# Supplementary note: single and paired swaps in a three-helix minibinder against a Geobacteraceae polyketide cyclase

Target, a polyketide cyclase from Geobacteraceae (possibly one domain of it): MLTTSLKTVVHAQLDTVWNLLLDRIEHPQLYDSRVNESRVLERFPDGVIREMRMDGLLIRERITVEDEHWTIHSELLEHPDYVGTIDTQVLGTSTQNPMAPLHLDIKLMLEMKEGHREGTVRPDQFLEDSFNDELERIKRKAEELEKVA

Starting minibinder, 67 residues: DPPLSDEALAAIVAEIRAVMREQGIPPNYANFLRAVRGLKDLSPRQRRSVLFALLEEAYREDAEARQ

Folding the sequences together gives this model.
């Protein structure tokens, strides 16, 4: 099981960061160039089931928005390589120091599906690099929006 | 604070888009955010609703243009 936390510092207002995370739910192609298409299959009061294609491969997620914890929770319903969950959270929202920056955290709790192993490149390290790239992209978008808005 | 009615939301979105078209302001995220931050009479939640309504309209227009 891959259990890891990836984090970056974001110099932007909470509303700016959170709204980008919300926008990413239904429009992941705007935040990850590997996403070819995306659509919402079902809607619930607290989230959606989203299906997307990444490099042509199908990924389906049950996404829950936890407003009270600034967390987007994703459970993988269909993924070519993994089962498990991905939590994206904004941290630092309750600090005494209003000038302290926010942190954007991605927590992975994933297991490789059957047939993983022998003669295979370590896809878990490649996966972590991919999520780090996404964190940095969200950080850049948020910080650029603070400059112009 | 209560959510905006569908009618109020649509009216605000339409007004913002009309002004932006008249002034030649591109319909992108940064320009929508700037417009929404100028809506001082709305609560933060209401401004978020306007922002996402503007974004969804622009995303839909972009998708139609690709056909």
């Amino acid at each position: 099981m891959l259990t890891t936390s990836l984090k970056t510092v974001v110099h932007a207002q909470l509303d700016t960061v959170w709204n980008l995370l919300l926008d990413r739910i239904e429009h992941p192609q705007l935040y990850d160039s590997r996403v070819n298409e995306s659509r919402v299959l079902e809607r619930f009061p607290d989230g959606v089931i989203r299906e997307m294609r990444m490099d042509g491969l199908l990924i389906r997620e049950r996404i829950t928005v936890e407003d009270e914890h600034w967390t987007i929770h994703s459970e993988l319903l269909e993924h070519p390589d993994y089962v498990g969950t991905i939590d994206t959270q904004v941290l630092g929202t309750s600090t005494q120091n209003p000038m302290a920056p926010l942190h954007l955290d991605i927590k992975l709790m994933l297991e490789m599906k059957e047939g993983h192993r022998e003669g295979t490149v370590r896809p878990d390290q490649f996966l972590e690099d991919s999520f780090n790239d996404e964190l940095e992209r969200i950080k850049r978008k948020a910080e650029e929006l603070e400059k112009v808005a | 604070d209560p959510p905006l009615s569908d009618e109020a939301l649509a009216a605000i979105v339409a007004e913002i888009r009309a002004v932006m078209r008249e002034q030649g302001i591109p319909p992108n995220y940064a320009n929508f955010l700037r417009a929404v931050r100028g809506l001082k009479d709305l609560s933060p939640r209401q401004r978020r609703s306007v922002l996402f309504a503007l974004l969804e309209e622009a995303y839909r227009e972009d998708a139609e243009a690709r056909q």

## The site and the starting interface

No binding has been measured for anything described here; structures and outcomes alike are computed. Each mutant is compared with the incumbent, meaning the best design so far, and replaces it only if it is predicted to be better.

The binder meets the target with its second and third helices. On the target, the site combines a helix running through D15, T16, N19, L20, L22 and D23, the nearby H27 and L30, and the C-terminal stretch L145, E146, V148 and A149. It is a mixed surface: greasy patches from leucine, valine and alanine, edged by acidic residues.

In the starting model, binder helix 2 places Y29 against target L20 and L145, and L33 against L145 and A149. R34 hydrogen-bonds to the backbone of V148, while R37 forms a salt bridge with E146 and a hydrogen bond to T16. From binder helix 3, R48, L51 and F52 cover the N19 and L22 region, with F52 also touching D23. Y59 hydrogen-bonds to D23 and lies against D23, H27 and L30. E56 is less comfortable: it hydrogen-bonds to H27 but sits near the like-charged D23 and E26.

## N31H

This mutant exchanges the asparagine at binder position 31, in helix 2, for histidine. The swap is predicted to be beneficial, by a plain margin, and H31 is carried forward in the new incumbent.

Neither N31 nor H31 makes a steady contact with the target, so the local contacts don't explain the gain. The changes lie elsewhere: binder R37 adds a salt bridge with target D15, and binder E56 is no longer close to target E26. Both shifts improve the charge match, which may account for part of the benefit.

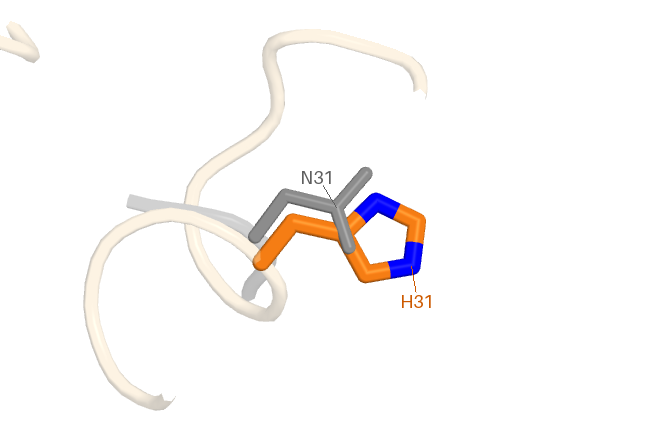
Close-up of N31H in binder helix 2, with the old side chain in gray and the new one in orange; no target residue, which would be blue, is close enough to be drawn. Each close-up shows one of several predicted models, with close polar atoms joined by dashes; a bond that most other predictions lack is treated as absent in the text.

## S49E with Y59R

Two helix 3 residues change together: serine 49 becomes glutamate and tyrosine 59 becomes arginine. The pair is expected to hurt badly, and the incumbent stays.

S49 has no steady target contact to lose. Y59 has several, with its hydrogen bond to D23 and its contacts with D23, H27 and L30. For the mutant, the model finds no placement it can trust, so no new contacts can be read. Arginine could in principle suit the acidic D23, but it lacks the aromatic ring that tyrosine sets against this patch. This pair alone cannot say which swap does the damage.

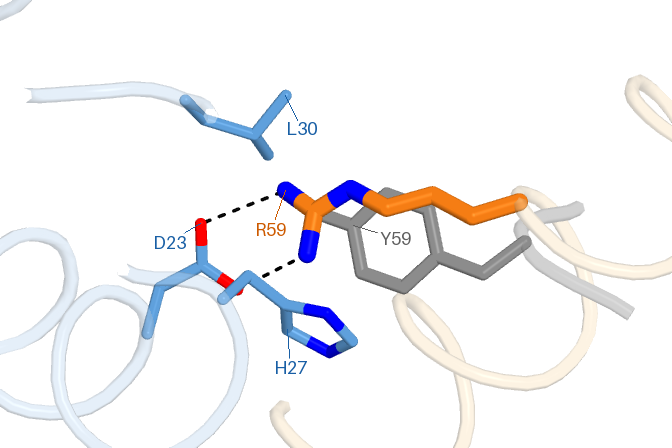
Close-up of the Y59R swap, with target residues D23, H27 and L30.

## Y59R

Here the tyrosine-to-arginine swap at binder position 59 stands alone. It is again predicted to be strongly deleterious, and the incumbent is unchanged.

The contacts at stake are the same ones to target D23, H27 and L30, and once more the mutant has no reliable modelled position. Y59R is therefore enough by itself to spoil the prediction. Loss of the aromatic ring is a likely reason, since a positive charge beside D23 evidently does not make up for it.

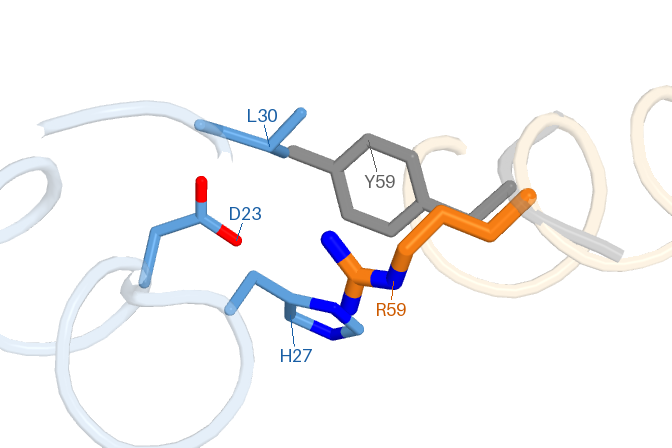
Close-up of Y59R laid onto the earlier design's pose, with target residues D23, H27 and L30.

## Y59R with D62E

The same arginine at binder position 59 is now joined by a swap of aspartate 62 for glutamate, further along helix 3. The double mutant is far inferior by the score, and neither change is kept.

D62 makes no steady contact with the target, and its swap preserves the negative charge while lengthening the side chain. Whatever D62E contributes, it does not rescue Y59R, which is already harmful alone. The model again offers no dependable pose.

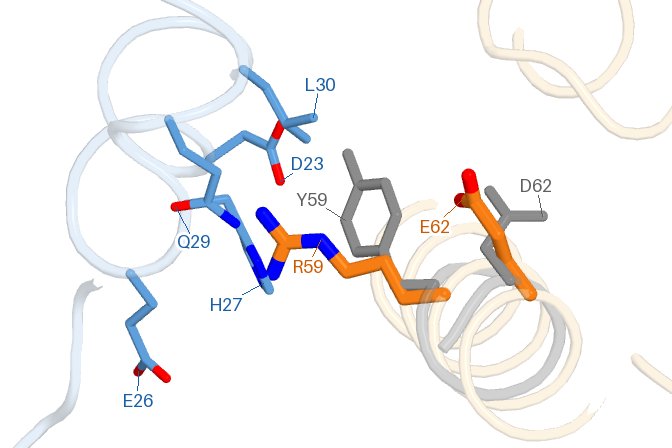
Close-up of Y59R with D62E laid onto the earlier design's pose, with target residues D23, E26, H27, Q29 and L30.

## F52W with Y59W

Two aromatic residues of helix 3, phenylalanine 52 and tyrosine 59, both become tryptophan. The pair is predicted to be deleterious by a wide margin, so F52 and Y59 remain.

In the incumbent, F52 rests against target N19, L22 and D23, while Y59 serves D23, H27 and L30. Tryptophan keeps the aromatic character but is bulkier than either original, and crowding is a plausible cause. With no trustworthy pose and both positions altered at once, the blame cannot be assigned to one of them.

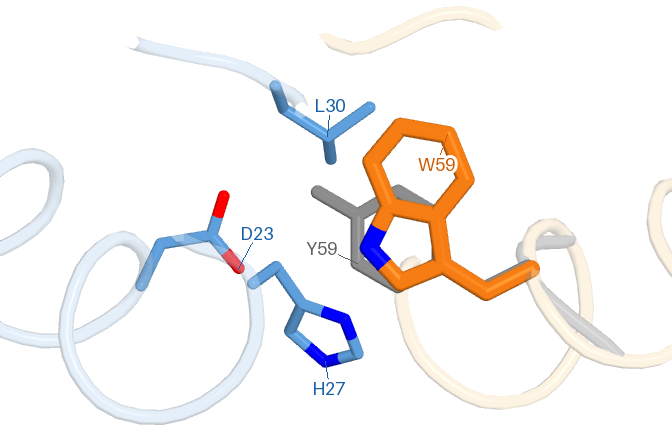
Close-up of the Y59W swap laid onto the earlier design's pose, with target residues D23, H27 and L30.

## S49E

The serine-to-glutamate swap at binder position 49 is now made alone. It is predicted to be neutral, and the incumbent keeps its serine.

Neither S49 nor E49 has a steady contact with the target. A side chain that does not engage the surface has little to gain or lose there, which fits the flat result even though the swap introduces a negative charge.

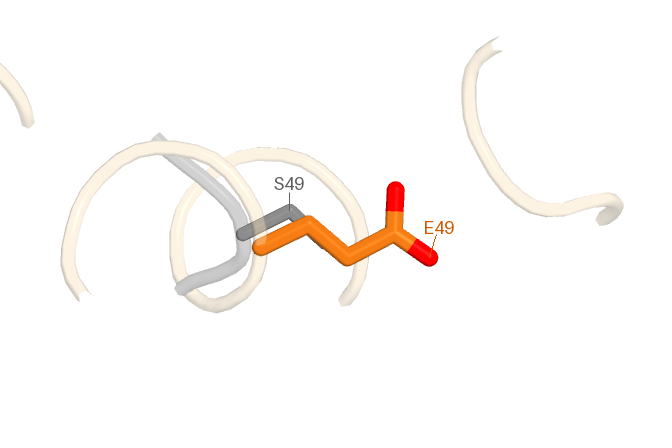
Close-up of S49E in binder helix 3; no target residue is close enough to be drawn.

## R34V

In helix 2, binder arginine 34 becomes valine. The swap is expected to hurt severely, and R34 stays in the incumbent.

The R34 side chain hydrogen-bonds to the backbone of target V148, near the C-terminal end. Valine is shorter, uncharged and unable to form a side-chain hydrogen bond, so that link cannot be replaced. Its loss is the likeliest reason that the modelled complex is no longer confidently placed.

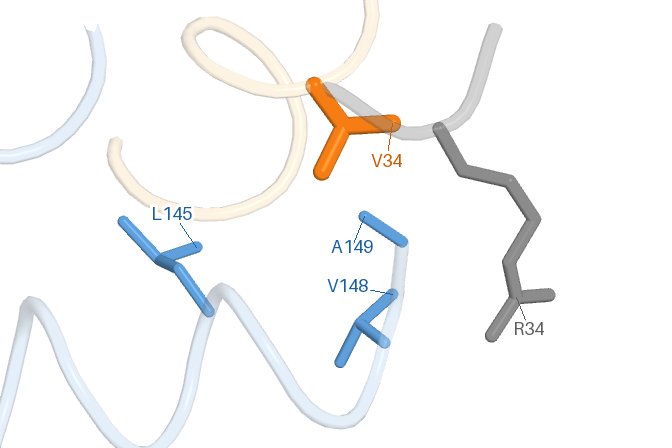
Close-up of R34V, with target residues L145, V148 and A149.

## R48T with Y59L

Two helix 3 positions change: arginine 48 to threonine and tyrosine 59 to leucine. This mutant is far inferior by the score, and both original residues are retained.

In the incumbent, R48 hydrogen-bonds to target N19 and lies along L22, while Y59 holds D23, H27 and L30. Threonine is much smaller than arginine and carries no charge; leucine is greasy but has neither an aromatic ring nor a hydroxyl. Either loss could matter, and the pair does not separate them. No reliable pose emerges.

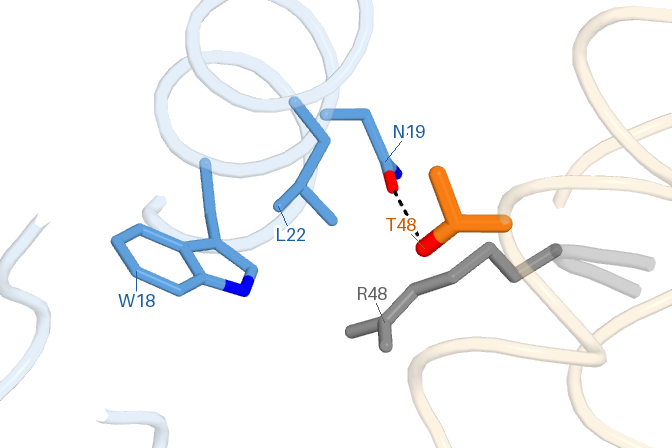
Close-up of the R48T swap, with target residues W18, N19 and L22.

## R37Y

Binder arginine 37, in helix 2, is replaced by tyrosine. The swap is predicted to be deleterious, with a large effect, and R37 is kept.

R37 pairs with two acidic target residues, D15 and E146, and hydrogen-bonds to T16. Tyrosine can still hydrogen-bond, but it has no positive charge to offer those acids. Losing that charge probably explains why the model cannot settle on a binding position.

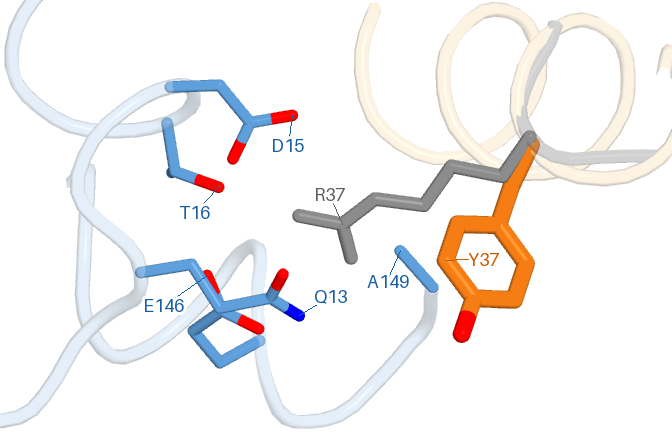
Close-up of R37Y laid onto the earlier design's pose, with target residues Q13, D15, T16, E146 and A149.

## R48Q

Arginine 48 of the binder changes again, this time alone and to glutamine. The outcome is strongly unfavorable by prediction, and the incumbent still carries R48.

The residue's contacts are the hydrogen bond to target N19 and the stretch along L22. Glutamine is polar and can hydrogen-bond, so losing that ability is not an obvious explanation. It is, however, shorter and uncharged, and this part of the site may need arginine's reach or charge. The mutant's own pose is too uncertain to decide.

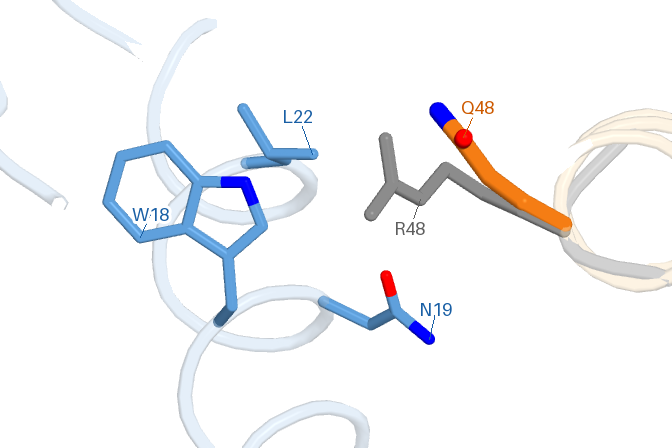
Close-up of R48Q laid onto the earlier design's pose, with target residues W18, N19 and L22.

## Y29D with R34E

Two helix 2 residues both become acidic: tyrosine 29 to aspartate and arginine 34 to glutamate. Together they are expected to hurt greatly, and neither is adopted.

Y29 sits against target L20 and L145, a greasy pocket poorly suited to a charged aspartate. R34 supplies the hydrogen bond to the backbone of V148, and glutamate reverses its charge. Both swaps look unfavorable on chemical grounds, but their shares cannot be separated, and the model gives no firm pose.

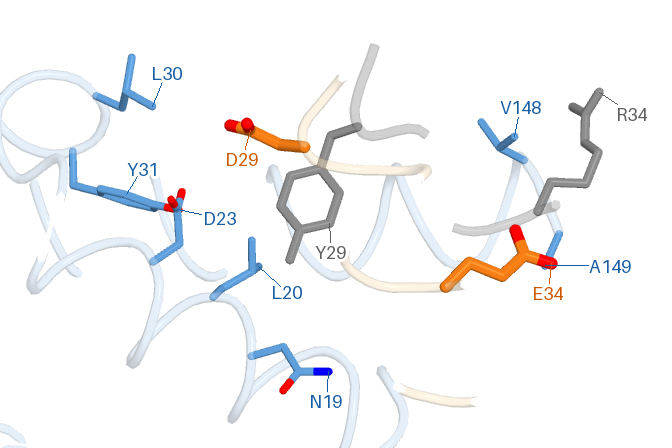
Close-up of Y29D with R34E, with target residues N19, L20, D23, L30, Y31, V148 and A149.

## Y29F with D62E

Tyrosine 29 in helix 2 becomes phenylalanine, and aspartate 62 in helix 3 becomes glutamate. The double mutant is far superior by the score, and both swaps enter the new incumbent.

Y29 touches target L20 and L145; F29 touches those two and also N19 and D23. Residue 62 has no steady contact before or after. Around them, binder A30 now meets L145, H31 meets V148 and L33 meets T16, although R48 gives up its hydrogen bond to N19. Phenylalanine, without tyrosine's hydroxyl, may suit this largely greasy surface better. That is an inference, since the two swaps are not tested separately here.

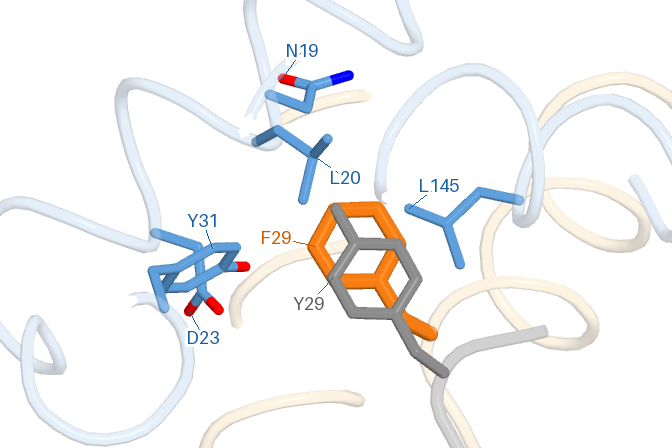
Close-up of the Y29F swap, with target residues N19, L20, D23, Y31 and L145.

## R45E

Binder arginine 45, in helix 3, becomes glutamate. The mutant is inferior by the score, plainly though not drastically, and R45 remains.

R45 makes only a marginal contact with target D67, and E45 makes none. The swap places a negative charge where the nearest target partner is also negative, so repulsion is a reasonable explanation. Binder A30 also loses its contact with L145.

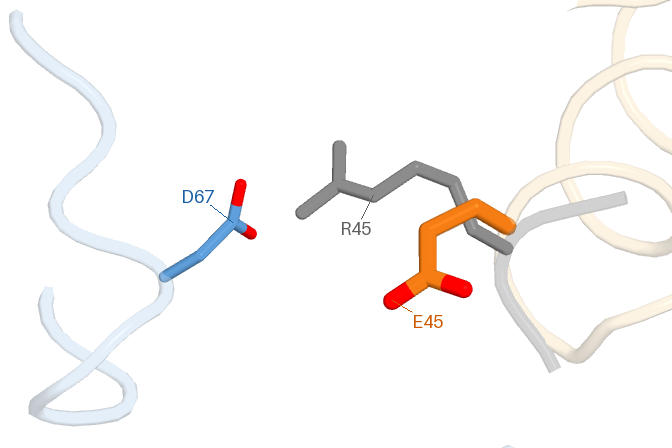
Close-up of R45E, with target residue D67.

## R37E

Position 37 in helix 2 is revisited, with arginine now becoming glutamate. The swap is predicted to be highly deleterious, and the incumbent holds on to R37.

The arginine's salt bridges to target D15 and E146 and its hydrogen bond to T16 are all at stake. Glutamate would set a negative charge facing two others, so attraction probably turns into repulsion. No credible pose is found.

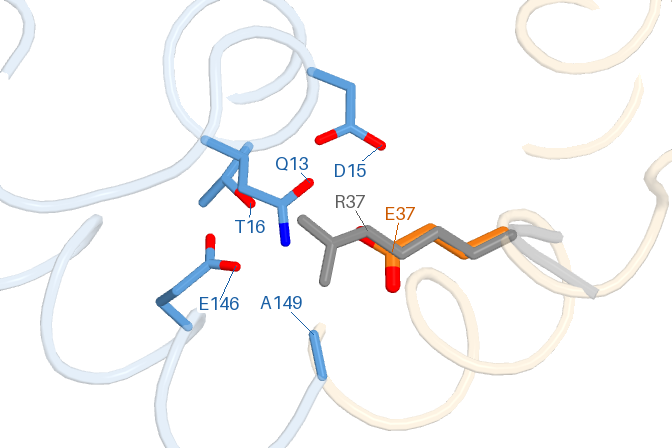
Close-up of R37E laid onto the earlier design's pose, with target residues Q13, D15, T16, E146 and A149.

## H31Y with L33V

Two neighbors in helix 2 change: histidine 31 to tyrosine and leucine 33 to valine. The pair is expected to be sharply detrimental, and both incumbent residues are kept.

H31 rests against target V148, and L33 against T16 and A149. Tyrosine is larger than histidine, while valine is smaller than leucine and may fill its space less well. Either misfit could contribute; the pair does not show which matters, and the pose is unreliable.

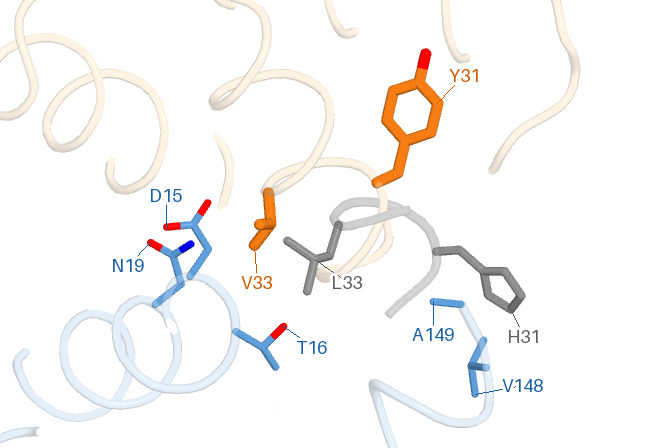
Close-up of L33V with H31Y, with target residues D15, T16, N19, V148 and A149.

## F29Y with F52A

Phenylalanine 29 in helix 2 returns to tyrosine, and phenylalanine 52 in helix 3 becomes alanine. This mutant is predicted to be much worse than the incumbent, which stands.

F29 covers target N19, L20, D23 and L145, and F52 covers N19, L22 and D23. Alanine removes nearly all of the F52 side chain, so a lost greasy contact is a likely factor. How much the restored tyrosine adds is unknown, and the model yields no solid pose.

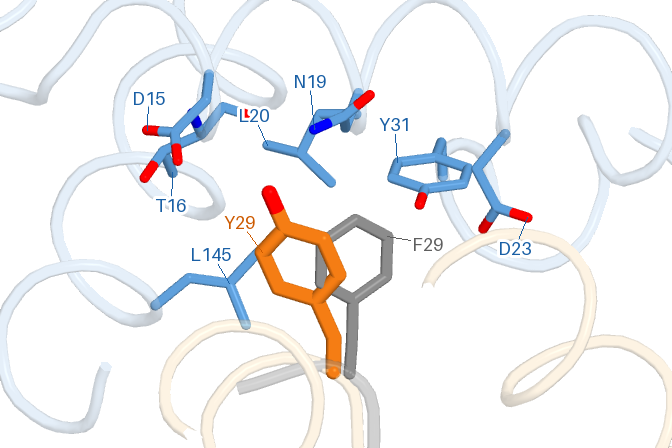
Close-up of the F29Y swap laid onto the earlier design's pose, with target residues D15, T16, N19, L20, D23, Y31 and L145.

## The final design

The overall best is the incumbent left after this last mutant. It differs from the starting design by Y29F, N31H and D62E, and is predicted to be far better, with a confidently modelled interface. In this final model, R48 lies along target L22 and forms a salt bridge with D67.

Final minibinder: DPPLSDEALAAIVAEIRAVMREQGIPPNFAHFLRAVRGLKDLSPRQRRSVLFALLEEAYREEAEARQ

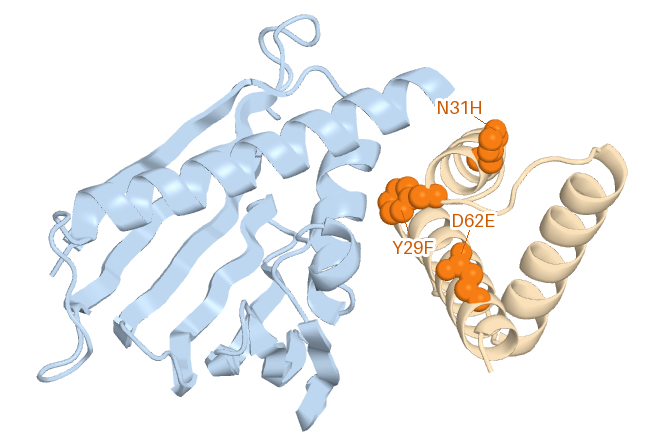
The whole final complex, with the target in pale blue, the binder in pale orange, and the side chains that differ from the start shown as orange spheres.

## What this target wants from a binder

The predictions favor a greasy, aromatic-rich face bordered by positive charge. At binder position 29, phenylalanine against target L20 and L145 looks best, though its gain arrives together with D62E. Position 52 seems to want phenylalanine and position 33 leucine, but both are tested only in pairs. Position 59 favors tyrosine near D23, H27 and L30: arginine fails there alone, while leucine and tryptophan fail only in company.

Arginine is the clearest need. At 37 it answers the acidic D15 and E146, and neither tyrosine nor glutamate substitutes. At 34 it reaches the V148 backbone, and valine does not serve. At 48 even glutamine falls short. At 45 a positive charge is milder in effect but still preferred over glutamate near D67.

Histidine at 31 is favored over asparagine, for reasons the contacts leave unclear, while position 49 appears indifferent to serine or glutamate. Above all, the predictions advise against placing negative charge opposite the target's acids, and against trading away the arginines at 34, 37 and 48.